Scientist: The target is a ferrous iron transporter FeoA-like domain-containing protein from Planctomycetales.

Target sequence: MVTQSRHFADLPPANPVLLTDVSAGVMARVTEIAGHCEDALRLKALGVCSGRTVQVAAAGDPLIVRVAGARVGVSARLAQQVSVVPQLAPPAAAR

Starting nanobody, numbered sequentially: QVQLVESGGGLVQPGRSLRLSCAASGYPVIFFTSAWYRQAPGKQRELVASINFLGDTDYADSVKGRFTISRDNGKNTVYLQMNSLKPEDTAVYYCNVAKGRYWGQGTQVTVSS

Co-folded model of the target and the binder:
Amino acid sequence: MVTQSRHFADLPPANPVLLTDVSAGVMARVTEIAGHCEDALRLKALGVCSGRTVQVAAAGDPLIVRVAGARVGVSARLAQQVSVVPQLAPPAAAR
Amino acid sequence: QVQLVESGGGLVQPGRSLRLSCAASGYPVIFFTSAWYRQAPGKQRELVASINFLGDTDYADSVKGRFTISRDNGKNTVYLQMNSLKPEDTAVYYCNVAKGRYWGQGTQVTVSS
Repeated sequence: MVTQSRHFADLPPANPVLLTDVSAGVMARVTEIAGHCEDALRLKALGVCSGRTVQVAAAGDPLIVRVAGARVGVSARLAQQVSVVPQLAPPAAAR
Repeated sequence: QVQLVESGGGLVQPGRSLRLSCAASGYPVIFFTSAWYRQAPGKQRELVASINFLGDTDYADSVKGRFTISRDNGKNTVYLQMNSLKPEDTAVYYCNVAKGRYWGQGTQVTVSS
């Protein structure tokens, strides 16, 4: 019988997925921005940078995200370079 | 990295019901849009139903009122309840997650007298 321990609670967190794959309504933390320095600068100017929490407000091209209280449009091409980890808690209700 | 396995297809008479299941593994599918597509012989694959994180659903006109998409987040499973089946519903049904990114292998539904 395997003894209960904190090691089972330390299972790896969910792997990152691309921001473009995430459904509208999802909150997610940015973990990595790939690609060109120029693209990373554009994303930072929009408020999208590593460690920041974003919410997908609308899927599509452009993807509409909420970040730091603002809605910003992120082209699908730029959004494909952003890796995120979604919130693992189930949604409480549709909004 | 998401694996999808469909089940519940079969041969049924017109007017009967089937429930398709799509069991997902590798990632919680609640965070993606999930969908059912179908493809009849000689036809293009068409969207049947979709459900997003917020629970918003959409249906093809040909199935509205007869088909219901749902999910069980605890089982990481997406369902398609198909009532009042018609011969024109005959097709291979595919589970899709993340807008075409992940697909199952499909399950055959045949509606015939």

Colleague: All structures and binding effects here are computed, not measured, and may be mistaken.

Scientist: The first trial changes the binder's Tyr27 to Ala and Phe32 to Tyr, both in CDR1. What do those rings touch?

Colleague: Tyr27 hydrogen-bonds to the target's Asn15 backbone and lies against Asn15, Val17 and Pro86, while Phe32 meets Val17 and Asp21. The pair is predicted to be severely damaging, with no reliable pose. Alanine probably leaves that patch uncovered, though either substitution could be responsible.

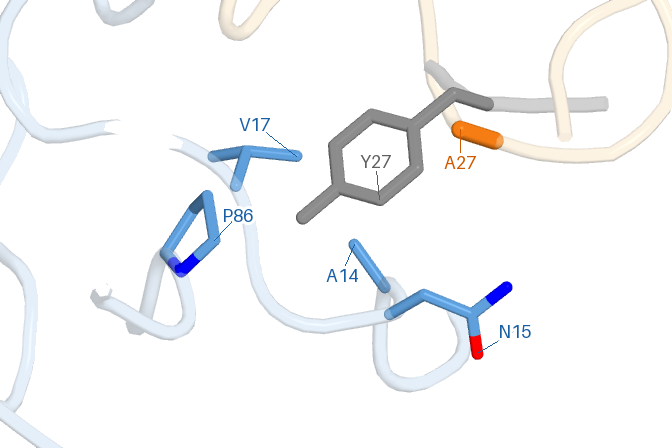
Tyr27 to Ala near target Asn15, Val17 and Pro86, with old side chains gray, new ones orange and target residues blue. In every panel, a dashed line is a polar contact in that particular model; a bond that most other predictions lack is treated as absent in the text.

Scientist: What about Asp56 to Asn in CDR2, with Lys99 to His in CDR3?

Colleague: Asp56 has no stable contact, and Lys99 only grazes target Ala59 and Gly60. This variant outperforms in silico and becomes the parent. His99 hydrogen-bonds to the target's Thr20 backbone, and binder Thr33 to Ser23, although binder Leu54 leaves Ala24. Asn56 makes no steady contact, so histidine's new bond is a plausible but unisolated cause.

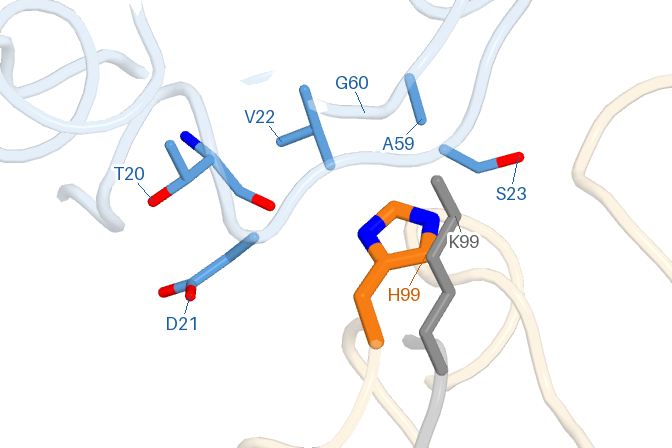
Lys99 to His near target Thr20, Ala59 and Gly60.

Scientist: Suppose we change Phe31 to Leu and Phe32 to Leu.

Colleague: Phe31 covers target Pro13, Val26, Pro86 and Leu88 and bonds backbone to backbone with Ser23; Phe32 rests on Asp21. The leucines underperform badly in silico. Most contacts survive, but the one with Pro13 goes. Broad, flat rings may fill these surfaces better than branched chains.

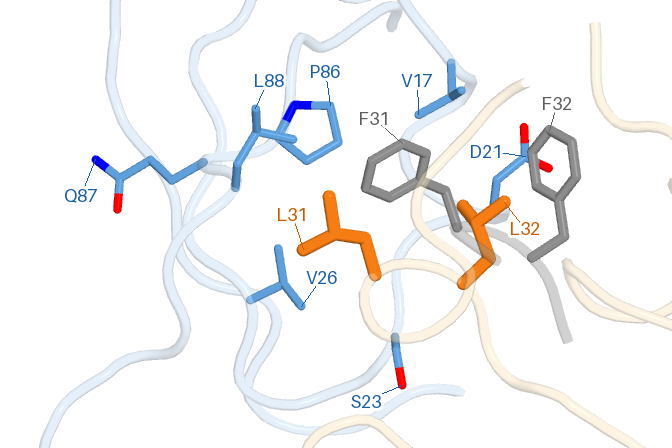
Phe31 to Leu and Phe32 to Leu near target Asp21, Val26 and Pro86.

Scientist: And Ala98 to Leu, His99 to Leu and Arg101 to Asn in CDR3?

Colleague: Ala98 touches target Asp21, His99 bonds to Thr20, and Arg101 forms a salt bridge with Asp21. The set is predicted to be highly damaging, and no convincing complex emerges. Leucine's side chain cannot hydrogen-bond and asparagine has no charge, so both polar anchors are presumably lost.

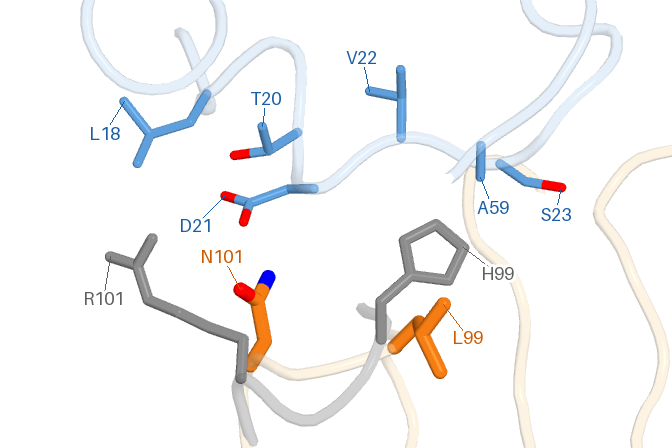
His99 to Leu and Arg101 to Asn, overlaid on the parent's pose, near target Thr20 and Asp21.

Scientist: How do Phe31 to Tyr, Thr33 to Pro and, in CDR2, Asn52 to Arg fare?

Colleague: Phe31 occupies the target's Val26 and Pro86 patch, Thr33 bonds to Ser23, and Asn52 skims Ser23 and Ala24. In silico, the variant underperforms by a wide margin. Tyr31 adds hydrogen bonds to the target's Gln87 and Leu88 backbone, but Pro33 merely rests on Ser23, Arg52 hardly reaches it, and His99 loses its Thr20 bond. Those losses may outweigh the gains.

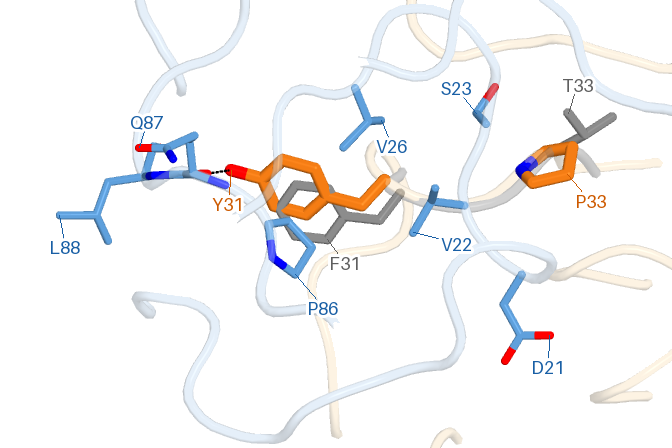
Phe31 to Tyr and Thr33 to Pro near target Ser23, Gln87 and Leu88.

Scientist: What happens with Arg101 to Ala alone?

Colleague: Arg101 pairs with the target's Asp21. Replacing it is predicted to be very damaging. Alanine scarcely reaches the aspartate, and this lone substitution suggests that the salt bridge is a major anchor.

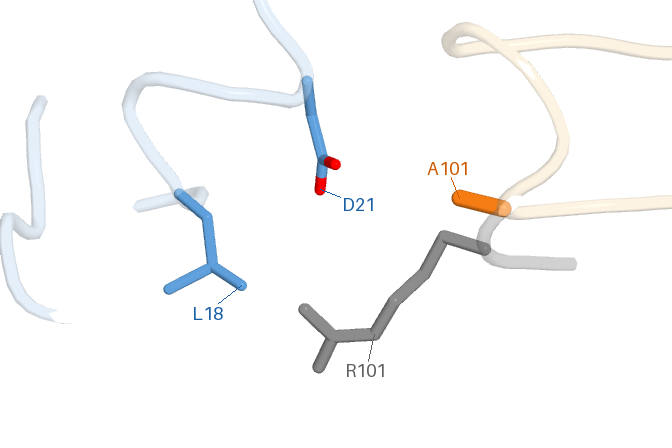
Arg101 to Ala near target Leu18 and Asp21.

Scientist: Take Phe32 to Asn with His99 to Tyr.

Colleague: Phe32 lies against target Asp21, and His99 bonds to the Thr20 backbone. The combination falls far short of the parent in silico and yields no dependable pose. Asparagine offers less packing surface, and tyrosine may be too long to reproduce histidine's bond.

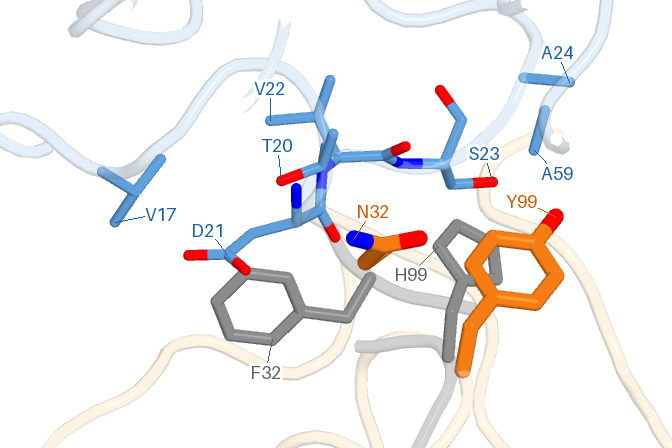
Phe32 to Asn and His99 to Tyr, overlaid on the parent's pose, near target Thr20 and Asp21.

Scientist: What about Phe53 to Ala in CDR2?

Colleague: Phe53 sits against target Gly25 and Val26, and its backbone bonds to Ser23. The substitution is predicted to be advantageous and is carried forward. Ala53 keeps that bond and touches Pro91, while binder Leu54 regains Ala24 and Arg101 reaches Leu18. Removing the ring may let the loops settle more snugly.

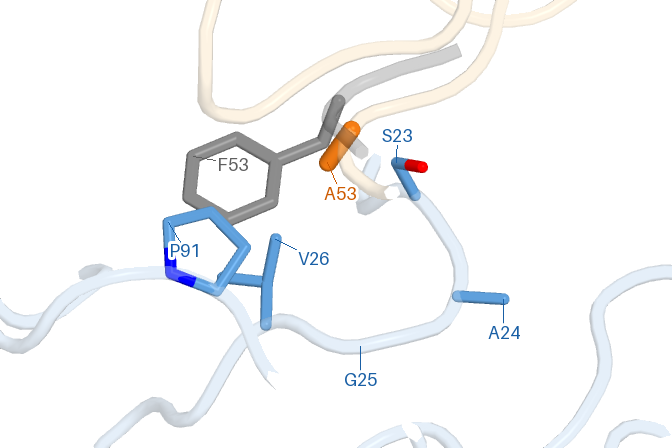
Phe53 to Ala near target Ser23, Gly25, Val26 and Pro91.

Scientist: Now consider Gly55 to Asp, Asp58 to Asn and Ala98 to Gly.

Colleague: The CDR2 residues Gly55 and Asp58 have no lasting contacts, while Ala98 touches target Asp21. Together the substitutions outperform in silico, giving a new parent. Positions 55 and 58 still make no steady contact, and Gly98 only brushes Thr20 and Asp21. The contacts don't explain the gain.

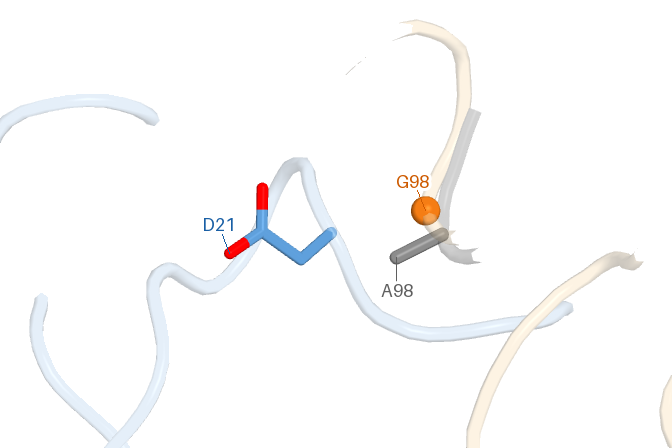
Ala98 to Gly beside target Asp21.

Scientist: How about Ile30 to Val, Ala53 to Val and Asp55 to Thr?

Colleague: Ile30 in CDR1 and Ala53 both touch target Pro91, Ala53 also bonds to Ser23, and Asp55 has no regular partner. These changes are predicted to be strongly damaging, leaving the pose uncertain. Valine might be too short at 30 or too bulky at 53.

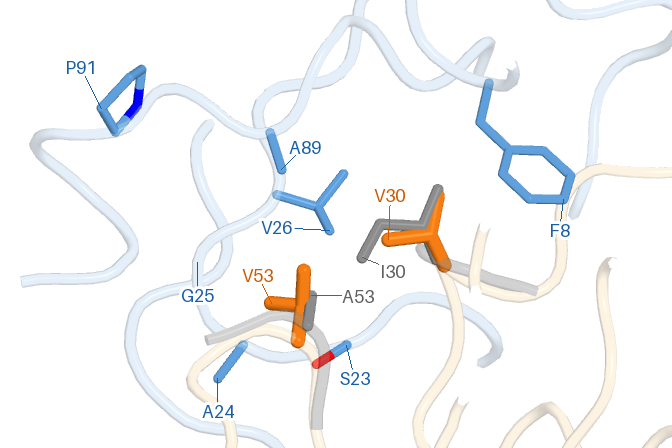
Ala53 to Val and Ile30 to Val near target Ser23 and Pro91.

Scientist: And Pro28 to Ile with Leu54 to Phe?

Colleague: Pro28 in CDR1 meets target Phe8, and Leu54 nestles among Ala24, Gly25, Pro91, Ala92 and Ala93. The pair underperforms heavily in silico, without a credible pose. Losing proline may loosen CDR1, or phenylalanine may crowd the leucine's niche.

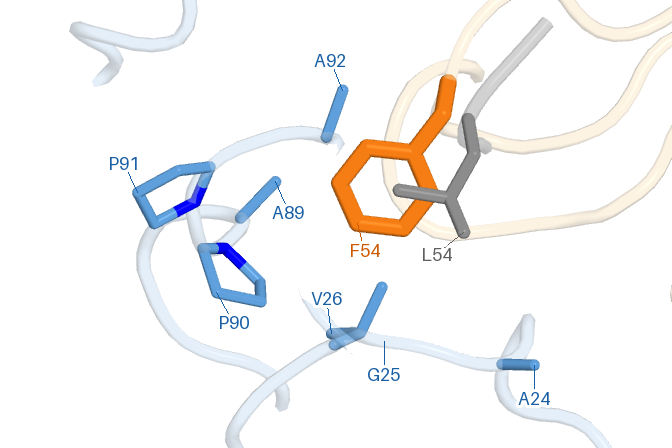
Leu54 to Phe near target Ala24, Gly25, Pro91 and Ala92.

Scientist: What does Asn52 to Lys do by itself?

Colleague: Asn52 makes only glancing contact with target Ser23 and Ala24. Lysine is predicted to be seriously damaging, though its own contacts are similar. Binder Thr33 gains a bond to Ser23 and His99 touches Ala59, but Phe31 leaves Val26 and Leu54 leaves Ala24. A long, charged chain may disturb neighboring packing, which also fits the earlier arginine variant.

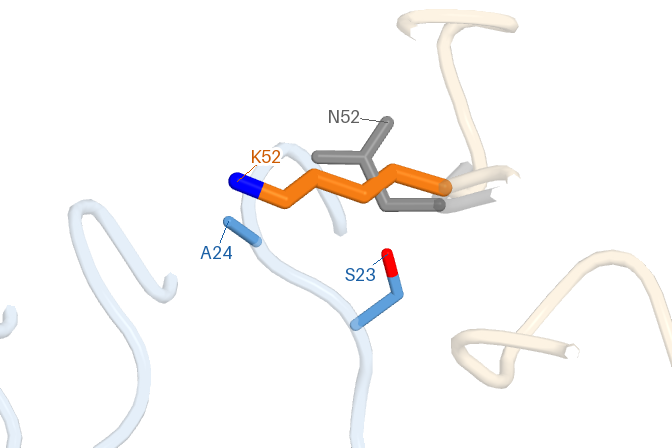
Asn52 to Lys beside target Ser23 and Ala24.

Scientist: Consider Tyr27 to Phe, His99 to Ile and Arg101 to Lys.

Colleague: Tyr27 spans target Pro13, Asn15, Val17 and Pro86 and bonds to Asn15; His99 bonds to Thr20; Arg101 touches Leu18 and pairs with Asp21. This design greatly underperforms in silico. The pose shifts: Phe27 only grazes Pro12 and Pro13, Ile99 has no stable contact, and binder Phe31 leaves Pro13. Lys101 keeps the salt bridge but loses Leu18, so charge alone seems insufficient without the hydrogen bonds from 27 and 99.

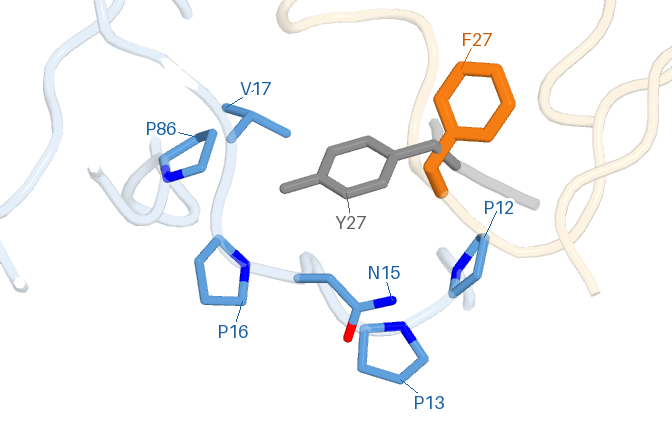
Tyr27 to Phe near target Pro13, Asn15, Val17 and Pro86.

Scientist: What of Phe32 to Asn, paired with His99 to Leu?

Colleague: Phe32 covers target Val17 and Asp21, and His99 holds the Thr20 backbone. The result is predicted to be deeply damaging, with no trustworthy pose. Lost ring packing or a lost hydrogen bond could explain it, but neither position is changed alone.

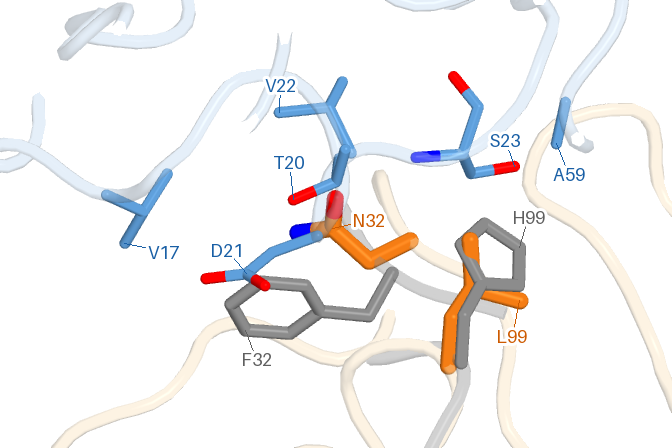
His99 to Leu and Phe32 to Asn, overlaid on the parent's pose, near target Val17, Thr20 and Asp21.

Scientist: Suppose we change Ala53 to Phe, Asp55 to Gly and Gly98 to Ala.

Colleague: Ala53 touches target Pro91 and bonds to Ser23, Asp55 has no steady contact, and Gly98 skims Thr20 and Asp21. Restoring these starting residues underperforms sharply in silico. Phe53 returns to Gly25 and Val26, Ala98 touches Asp21, and binder Thr33 bonds to Ser23. However, His99 loses its Thr20 bond and Arg101 its packing against Asp21, suggesting that added bulk unsettles CDR3.

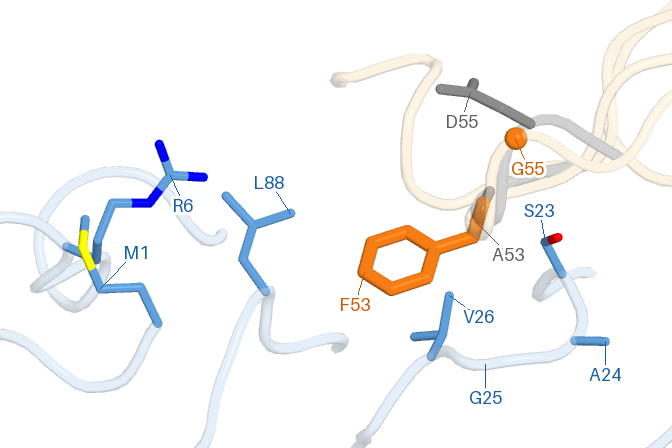
Ala53 to Phe and Asp55 to Gly near target Ser23, Gly25 and Val26.

Scientist: And Tyr27 to Leu, Ala53 to Pro and Arg101 to Ile?

Colleague: Tyr27 bonds to target Asn15, Ala53 to Ser23, and Arg101 pairs with Asp21. The trio is predicted to be severely damaging, and no clear pose forms. Leucine lacks the hydroxyl, proline the backbone NH and isoleucine the charge, so all these links may be at risk.

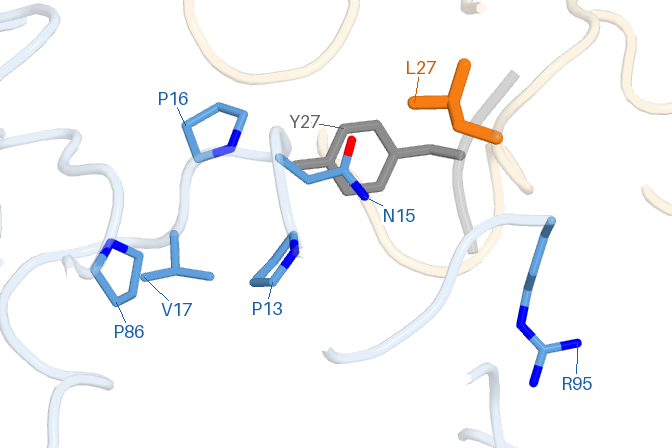
Tyr27 to Leu near target Pro13, Asn15, Val17 and Pro86.

Scientist: Which design comes out best overall?

Colleague: The one carrying Phe53 to Ala, Gly55 to Asp, Asp56 to Asn, Asp58 to Asn, Ala98 to Gly and Lys99 to His. It far outperforms the start in silico, with a confidently modelled interface.

Its sequence is: QVQLVESGGGLVQPGRSLRLSCAASGYPVIFFTSAWYRQAPGKQRELVASINALDNTNYADSVKGRFTISRDNGKNTVYLQMNSLKPEDTAVYYCNVGHGRYWGQGTQVTVSS

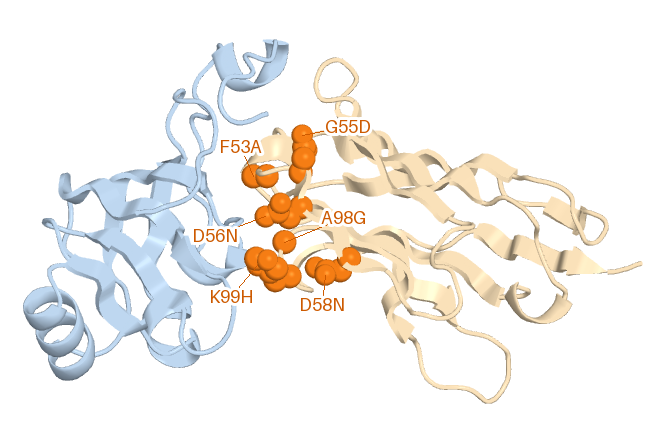
The final complex, with the target pale blue, the binder pale orange and side chains that differ from the start as orange spheres.

Scientist: So what does this target want from a binder?

Colleague: The predictions favor aromatic CDR1 residues: Tyr27 bonding to the target's Asn15 backbone, Phe31 over Pro13, Val26 and Pro86, and Phe32 over Val17 and Asp21. In CDR3, they favor Arg101 paired with target Asp21 and a hydrogen-bonding histidine at 99 for Thr20. Binder positions 31 and 53 hold target Ser23 through their backbones, while Pro28 covers Phe8, and Ile30 and Leu54 provide nonpolar packing around Pro91.

They argue against bulk at 53, a long positive side chain at 52 and stripping the charge from 101, and single substitutions support each point. Keeping the CDR1 rings and His99, and leaving 98 small, also looks favorable, but that evidence comes from combined changes.